# Designing a minibinder for an ABC transporter ATP-binding protein

The target is an ABC transporter ATP-binding protein from Pseudomonadota.

Target sequence: MGISFFNVTFSYPSRSEQAILNVPEWQIHAGEHVLIQGPSGSGKTTFLKLIAGLLRPGTGAIKILGERIDKMSNSECDFFRARNIGYVFQNFNLIPYLNVIDNIRLAAKFANTAEDYNVDNEICNLLTTLNVEKNDWELSTRYLSYGQIQRVAIARAMINRPKIIIADEPTSSLDASNKKVFLDLLMSLVIKHKISLVLVSHDQSLSSYFGRVESFSDINIMKKNSQCL

Starting binder: SPSDDLFDFLAHMKRKGDYKASMMAVYLADDNEFEDEEEKRYAAKMILRKLTKKEQEILKKFLKSPAVKIIYEVLEEVMKE

In silico complex, binder last:
Amino acid sequence: MGISFFNVTFSYPSRSEQAILNVPEWQIHAGEHVLIQGPSGSGKTTFLKLIAGLLRPGTGAIKILGERIDKMSNSECDFFRARNIGYVFQNFNLIPYLNVIDNIRLAAKFANTAEDYNVDNEICNLLTTLNVEKNDWELSTRYLSYGQIQRVAIARAMINRPKIIIADEPTSSLDASNKKVFLDLLMSLVIKHKISLVLVSHDQSLSSYFGRVESFSDINIMKKNSQCL
Amino acid sequence: SPSDDLFDFLAHMKRKGDYKASMMAVYLADDNEFEDEEEKRYAAKMILRKLTKKEQEILKKFLKSPAVKIIYEVLEEVMKE
């Protein structure tokens, strides 16, 4: 299937009375591409980390690809995330001391993907598809252009053939032309490989790229008390 | 930069062949979209608990910058568990 939240709540333990999330029901089907819009500080990053199994819900059930990730042990969840979920960070978080290939290979090594296929061939195929020049593959990522950094980050998110990609504000620092290039590349790959995409952004111009656009306030049902009183 | 200590640890652990610890450093270096310090501390705690005791001891030696003070403090709490 895809992603399913049912009666999920989350609060930080030292503030158990201040719930950050209340998600009664939310889901996506396999292969869906969803844009979630909301203001900074609305809990969108916490929501994505629950999907990725980096945080545990206070209550409720989270199913990813039919599996109750909220019930997994820490090691089971780590392996499940490594193989099934690609993550594109807001700042991309490439390792500046590693070259392009090694940045991507690290994700594959973590997931033990090399046991399933020839990872180095797949890295080369991804980099070629993403139009990263071969002369740059051995280059330290600190020397890459911003557009190349984005492409390498997509490759790292893709290398383990994930069923799901999460992207957290991936265009927030991009100008309009680089934003378009990034989204065209990402969307083409998630469509081609039938990958479910959950992209979070406050940028309303992104809605034209997605068939499903949601406001986070429709997902996260927080009752507002009373400053109006 | 606030991430340099984490990337130095990451590179060290990669050279040792510990790719799990290396990837945890990537998650620890994630952006700070969290509304406040308590949220950052809890998120860091969950990630740091995934490291072994030995890995935590190594990481502590790398966390020297004021910019990673939150991670250092949370790591000390985790190591006492």

All structures and outcomes here are computed predictions, and none comes from an experiment.

## Target Tyr97 and the binder's third helix

Binder Asp8 hydrogen-bonds to target Tyr97, and binder Lys50 forms a salt bridge with target Asp78. Should we keep or cut lysine in place of Asp8 together with arginine in place of Lys50?

Keep: predicted binding improves greatly, and this variant becomes the parent, the design that further mutations build on and are compared with. Lys8 rests against Tyr97. Arg50 retains the salt bridge, touches target Asn74 and hydrogen-bonds to the backbone of target Gly53 and Leu54. Arginine's extra hydrogen-bond donors may help, but neither mutation is tested alone.

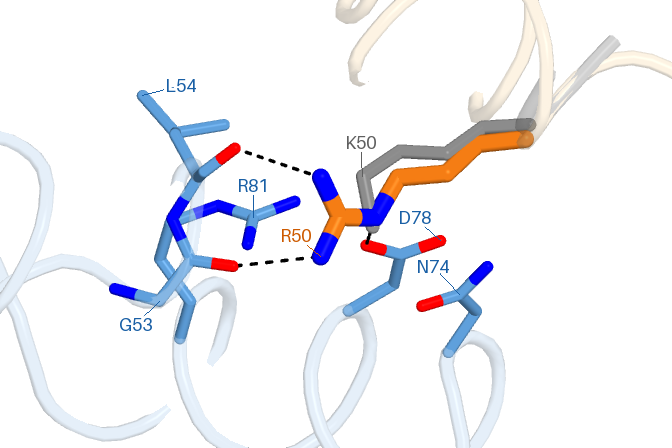
Arginine (orange) in place of Lys50 (gray), with target Gly53, Leu54, Asn74, Asp78 and Arg81 in blue. These views use one predicted model apiece and draw its polar contacts as dashes; the text goes by what most predictions agree on, which may be fewer bonds.

Binder Tyr42 lies against target Phe10, Tyr12, Pro13 and Leu55. With alanine in its place, do we lose affinity?

Yes, predicted affinity falls, and the parent stays. Ala42 only grazes Pro13, probably leaving this hydrophobic patch uncovered.

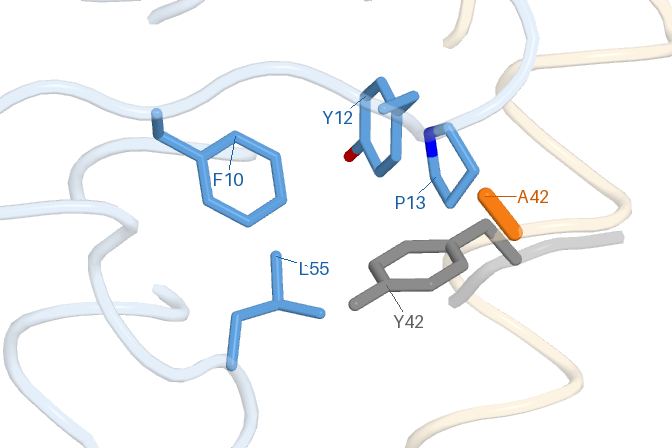
Alanine in place of Tyr42, beside target Phe10, Tyr12, Pro13 and Leu55.

Binder Arg50 links target Asp78 to the backbone of target Gly53 and Leu54. Does isoleucine in its place hurt binding?

Yes, predicted binding suffers badly, so arginine remains. The variant cannot be placed reliably on the target, leaving its contacts unknown. A branched hydrocarbon presumably suits this polar site poorly.

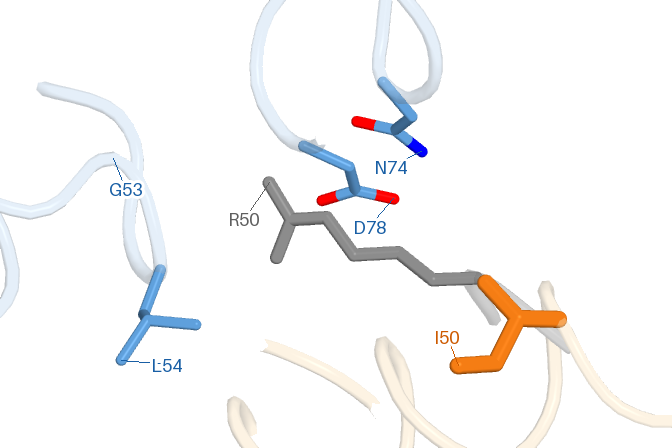
Isoleucine in place of Arg50, overlaid on the parent's pose near target Gly53, Leu54, Asn74 and Asp78.

Binder Ala43 just brushes target Leu55. What does aspartate in its place do to the bound state?

The modelled complex is about as stable as before, and the mutation is set aside. Asp43 gains a hydrogen bond to target Tyr12 and a salt bridge to target Lys49, which may only repay the cost of stripping water from its charge.

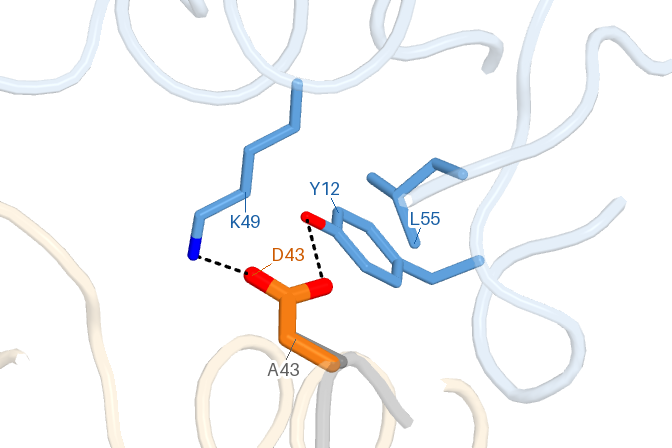
Aspartate in place of Ala43, with target Tyr12, Lys49 and Leu55.

## Around target Leu106 and Pro13

Binder Leu10 touches target Ile95 and Leu106. How does alanine in its place alter recognition?

Predicted recognition improves greatly, making this the parent. Ala10 still touches Ile95, while binder Ala11 now meets target Leu98 and binder Arg15 hydrogen-bonds to the backbone of target Tyr97. The smaller side chain seems to let the first helix settle closer.

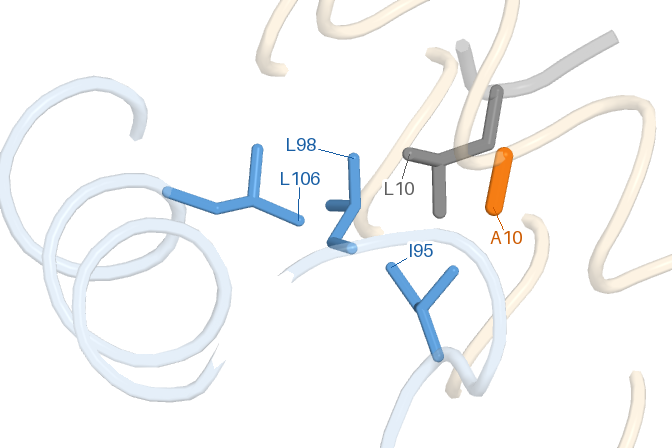
Alanine in place of Leu10, near target Ile95, Leu98 and Leu106.

Binder Tyr42 still covers target Phe10, Tyr12, Pro13 and Leu55. Is histidine in its place a keep, a cut or a toss-up?

A toss-up: predicted binding is flat, and tyrosine stays. His42 touches only Tyr12 and Pro13, but its ring apparently covers enough of the patch.

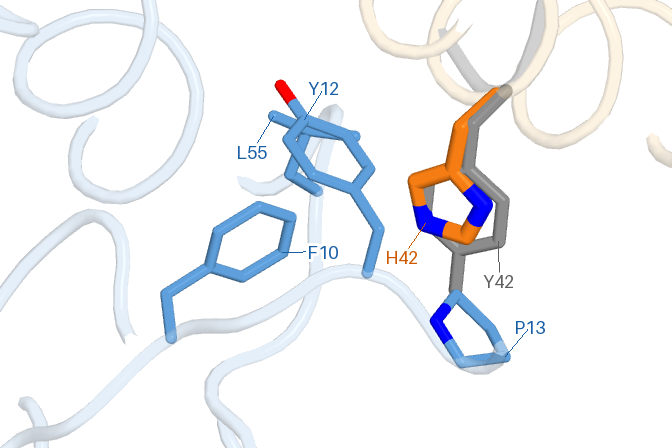
Histidine in place of Tyr42, beside target Phe10, Tyr12, Pro13 and Leu55.

Binder Lys14 lies along target Leu98 and Leu106, pairing with target Asp102 close to the target's positive Arg105. Does tyrosine in place of Lys14 cost affinity?

No, predicted affinity rises, and this variant takes over as parent. Tyr14 keeps the packing and hydrogen-bonds to both Asp102 and Arg105. The likely benefit is a broad, uncharged ring that Arg105 does not repel.

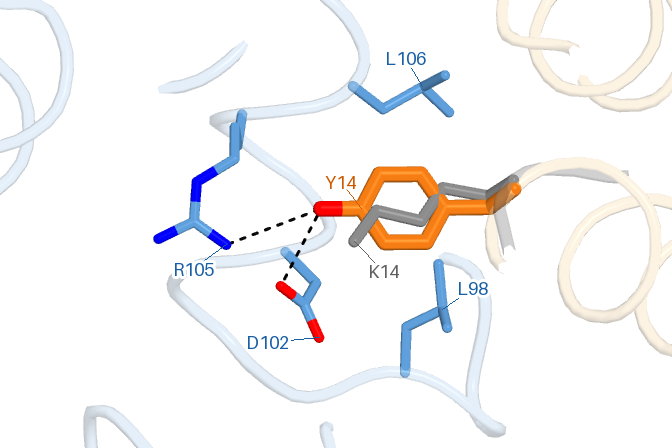
Tyrosine in place of Lys14, among target Leu98, Asp102, Arg105 and Leu106.

## The target's helices and its Tyr12 loop

Binder Tyr27 touches target Leu54 and Phe89 and hydrogen-bonds to target Arg81, while binder Ile47 hardly reaches Leu54. Does glutamate in place of Tyr27, with alanine in place of Ile47, harm binding?

No, the pair is predicted to be essentially neutral, and the parent stands. Glu27 loses Phe89 but forms a salt bridge with Arg81, perhaps an even trade. Ala47 makes no lasting contact.

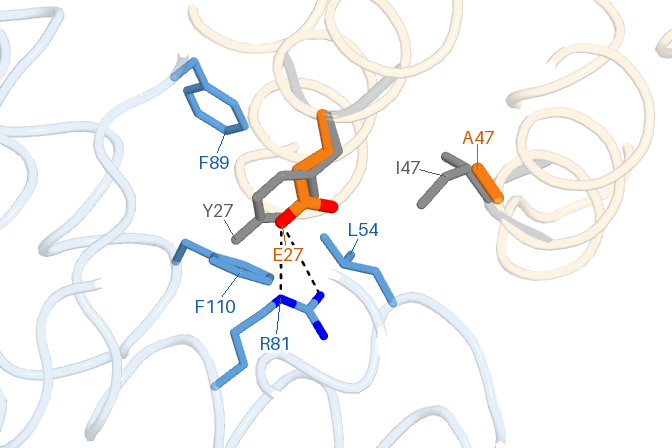
Glutamate in place of Tyr27 and alanine in place of Ile47, with target Leu54, Arg81 and Phe89.

Binder Tyr14 hydrogen-bonds to target Asp102 and Arg105, and binder Arg50 engages target Gly53, Asn74 and Asp78. How do tryptophan in place of Tyr14 and glutamine in place of Arg50 affect the bound state?

Its computed stability hardly changes, and neither is adopted. Trp14 preserves the packing without the hydrogen bonds, and Gln50 touches only Asn74. An aromatic ring at 14 and a polar side chain at 50 may suffice, though one mutation could be masking the other.

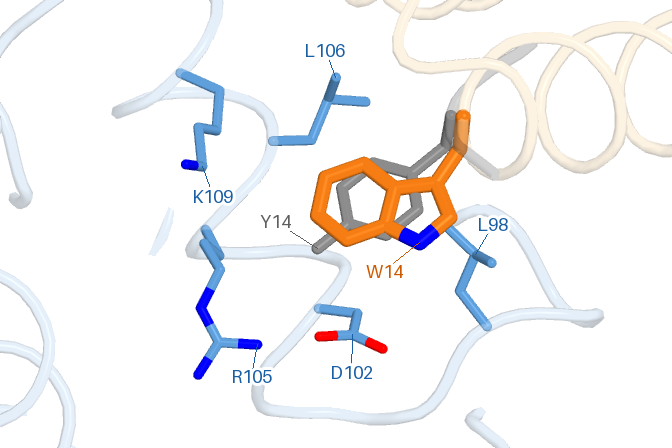
Tryptophan in place of Tyr14, among target Leu98, Asp102, Arg105 and Leu106.

Binder Phe34 rests on target Thr45 and Lys49, and binder Tyr42 on the patch around target Pro13. How do tyrosine in place of Phe34 and leucine in place of Tyr42 change recognition?

Predicted recognition is much the same, so the parent is retained. Tyr34 adds a hydrogen bond to target Thr46, and Leu42 holds target Phe10 and Pro13. Leucine may be bulky enough, or the added bond may offset a loss.

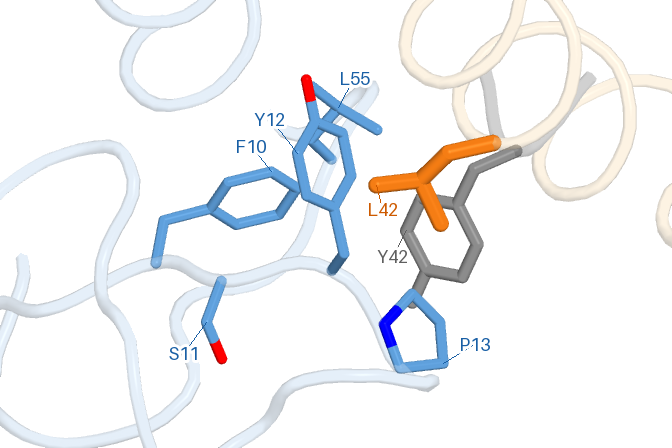
Leucine in place of Tyr42, beside target Phe10, Tyr12, Pro13 and Leu55.

Binder Glu38 hydrogen-bonds to target Ser14. What is the call on aspartate in its place?

Indifferent: predicted binding is level, and glutamate stays. The shorter acid makes the same bond, suggesting that the extra reach is unnecessary.

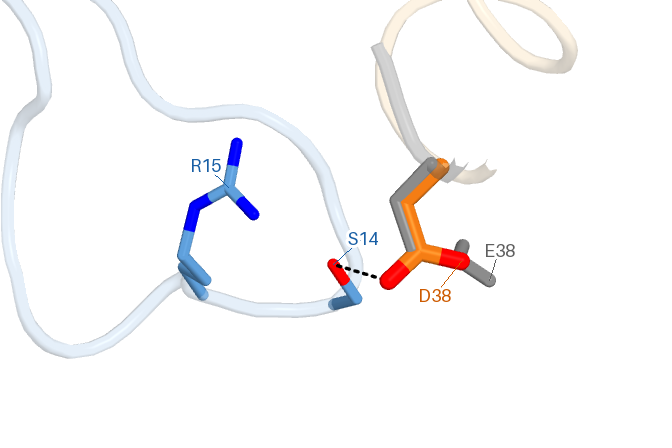
Aspartate in place of Glu38, near target Ser14 and Arg15.

## The target loop from Asn93 to Leu98

The binder's Arg15 hydrogen-bonds to the backbone of target Tyr97. Do we lose affinity with lysine in its place?

No, predicted affinity holds, and the parent is unchanged. Lys15 only skims target Tyr97 and Leu98, so that bond probably contributes little.

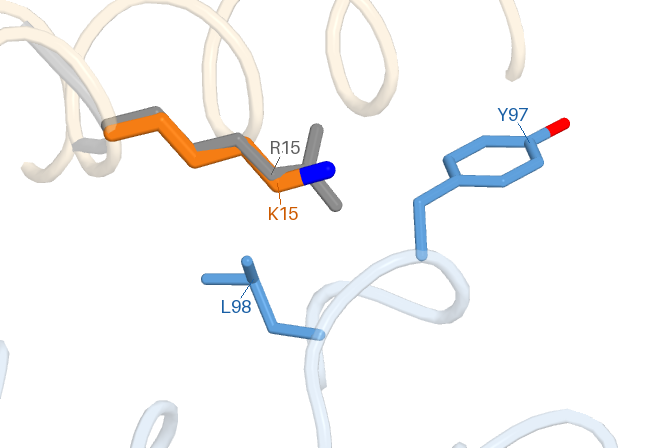
Lysine in place of binder Arg15, near target Tyr97 and Leu98.

Binder Ala10 sits against target Ile95. Would arginine in its place hurt binding?

Yes, predicted binding weakens, and alanine stays. Arg10 adds a hydrogen bond to target Asn93, but binder Phe7 loses touch with both Asn93 and Ile95. As with leucine, bulk here seems to disturb the neighbours' fit.

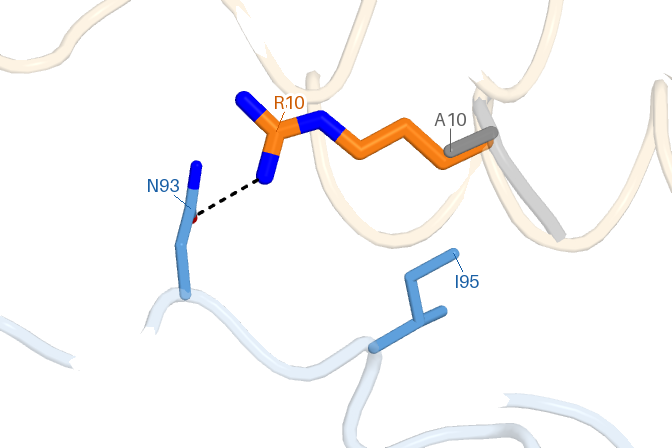
Arginine in place of Ala10, with target Asn93 and Ile95.

Binder Phe7 nestles against target Asn93, Ile95, Pro96 and Tyr97. How does the bound state respond to tyrosine in its place?

Its predicted stability is essentially unaltered, and phenylalanine remains. Tyr7 keeps those contacts and hydrogen-bonds to Asn93, which suggests that the ring matters more than the hydroxyl.

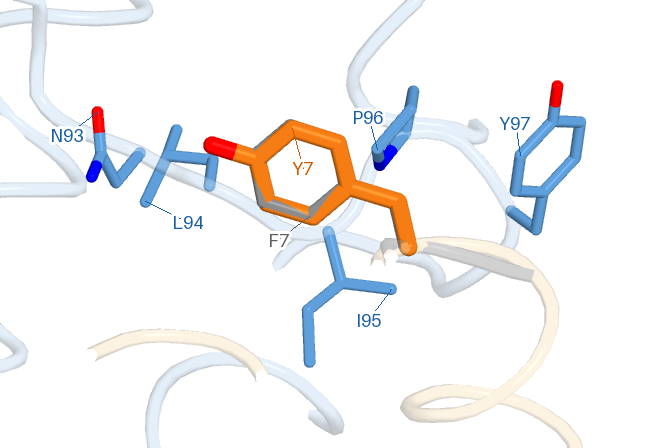
Tyrosine in place of Phe7, against target Asn93, Ile95, Pro96 and Tyr97.

Binder Lys8 touches target Tyr97, and binder Val26 touches target Phe89 and Ile95. What happens to recognition with valine in place of Lys8 and glutamine in place of Val26?

Predicted recognition worsens, and both are dropped. Val8 still meets Tyr97, while Gln26 gains a backbone hydrogen bond with target Asn93 but loses Phe89. A polar amide may fit this hydrophobic spot poorly, although either mutation could be responsible.

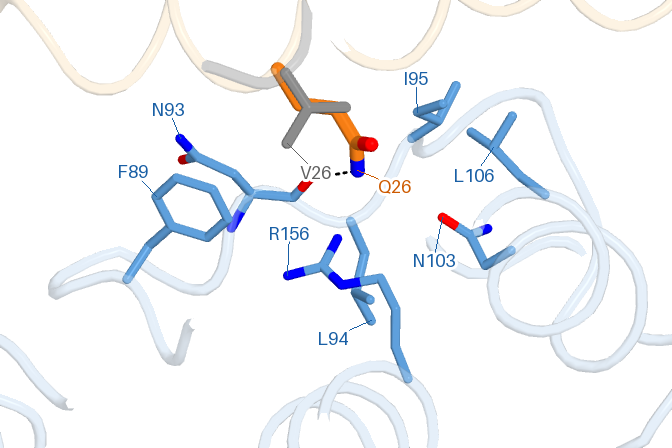
Glutamine in place of Val26, near target Phe89, Asn93 and Ile95.

## The whole interface

The best design carries Lys8, Ala10, Tyr14 and Arg50, and is predicted to bind far better than the start.

Final binder: SPSDDLFKFAAHMYRKGDYKASMMAVYLADDNEFEDEEEKRYAAKMILRRLTKKEQEILKKFLKSPAVKIIYEVLEEVMKE

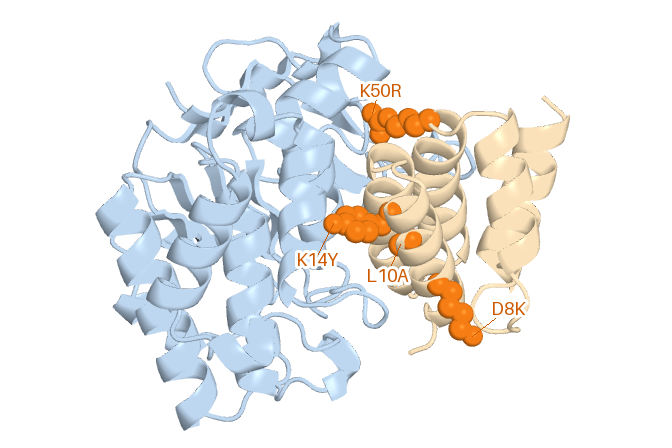
The final complex, with the target pale blue, the binder pale orange and the mutated side chains as orange spheres.

On the binder's first helix, the predictions favor a small residue at 10, against target Ile95. They pair it with aromatic rings at 7, along the same target loop, and at 14, by target Leu98 and Leu106. On the second helix, the best design keeps hydrophobic Val26 against target Phe89. Binder Tyr19 and Met23 cover target Leu106 and Phe110, though neither is tested.

On the third helix, the predictions favor a ring or similarly substantial side chain at 42, over target Pro13, and a long polar one at 50, with arginine reaching both target Asp78 and the nearby backbone. They argue against bulk at 10, alanine at 42, isoleucine at 50, and valine at 8 combined with glutamine at 26. Extra polar contacts alone, as at 7 and 43, bring no clear predicted gain.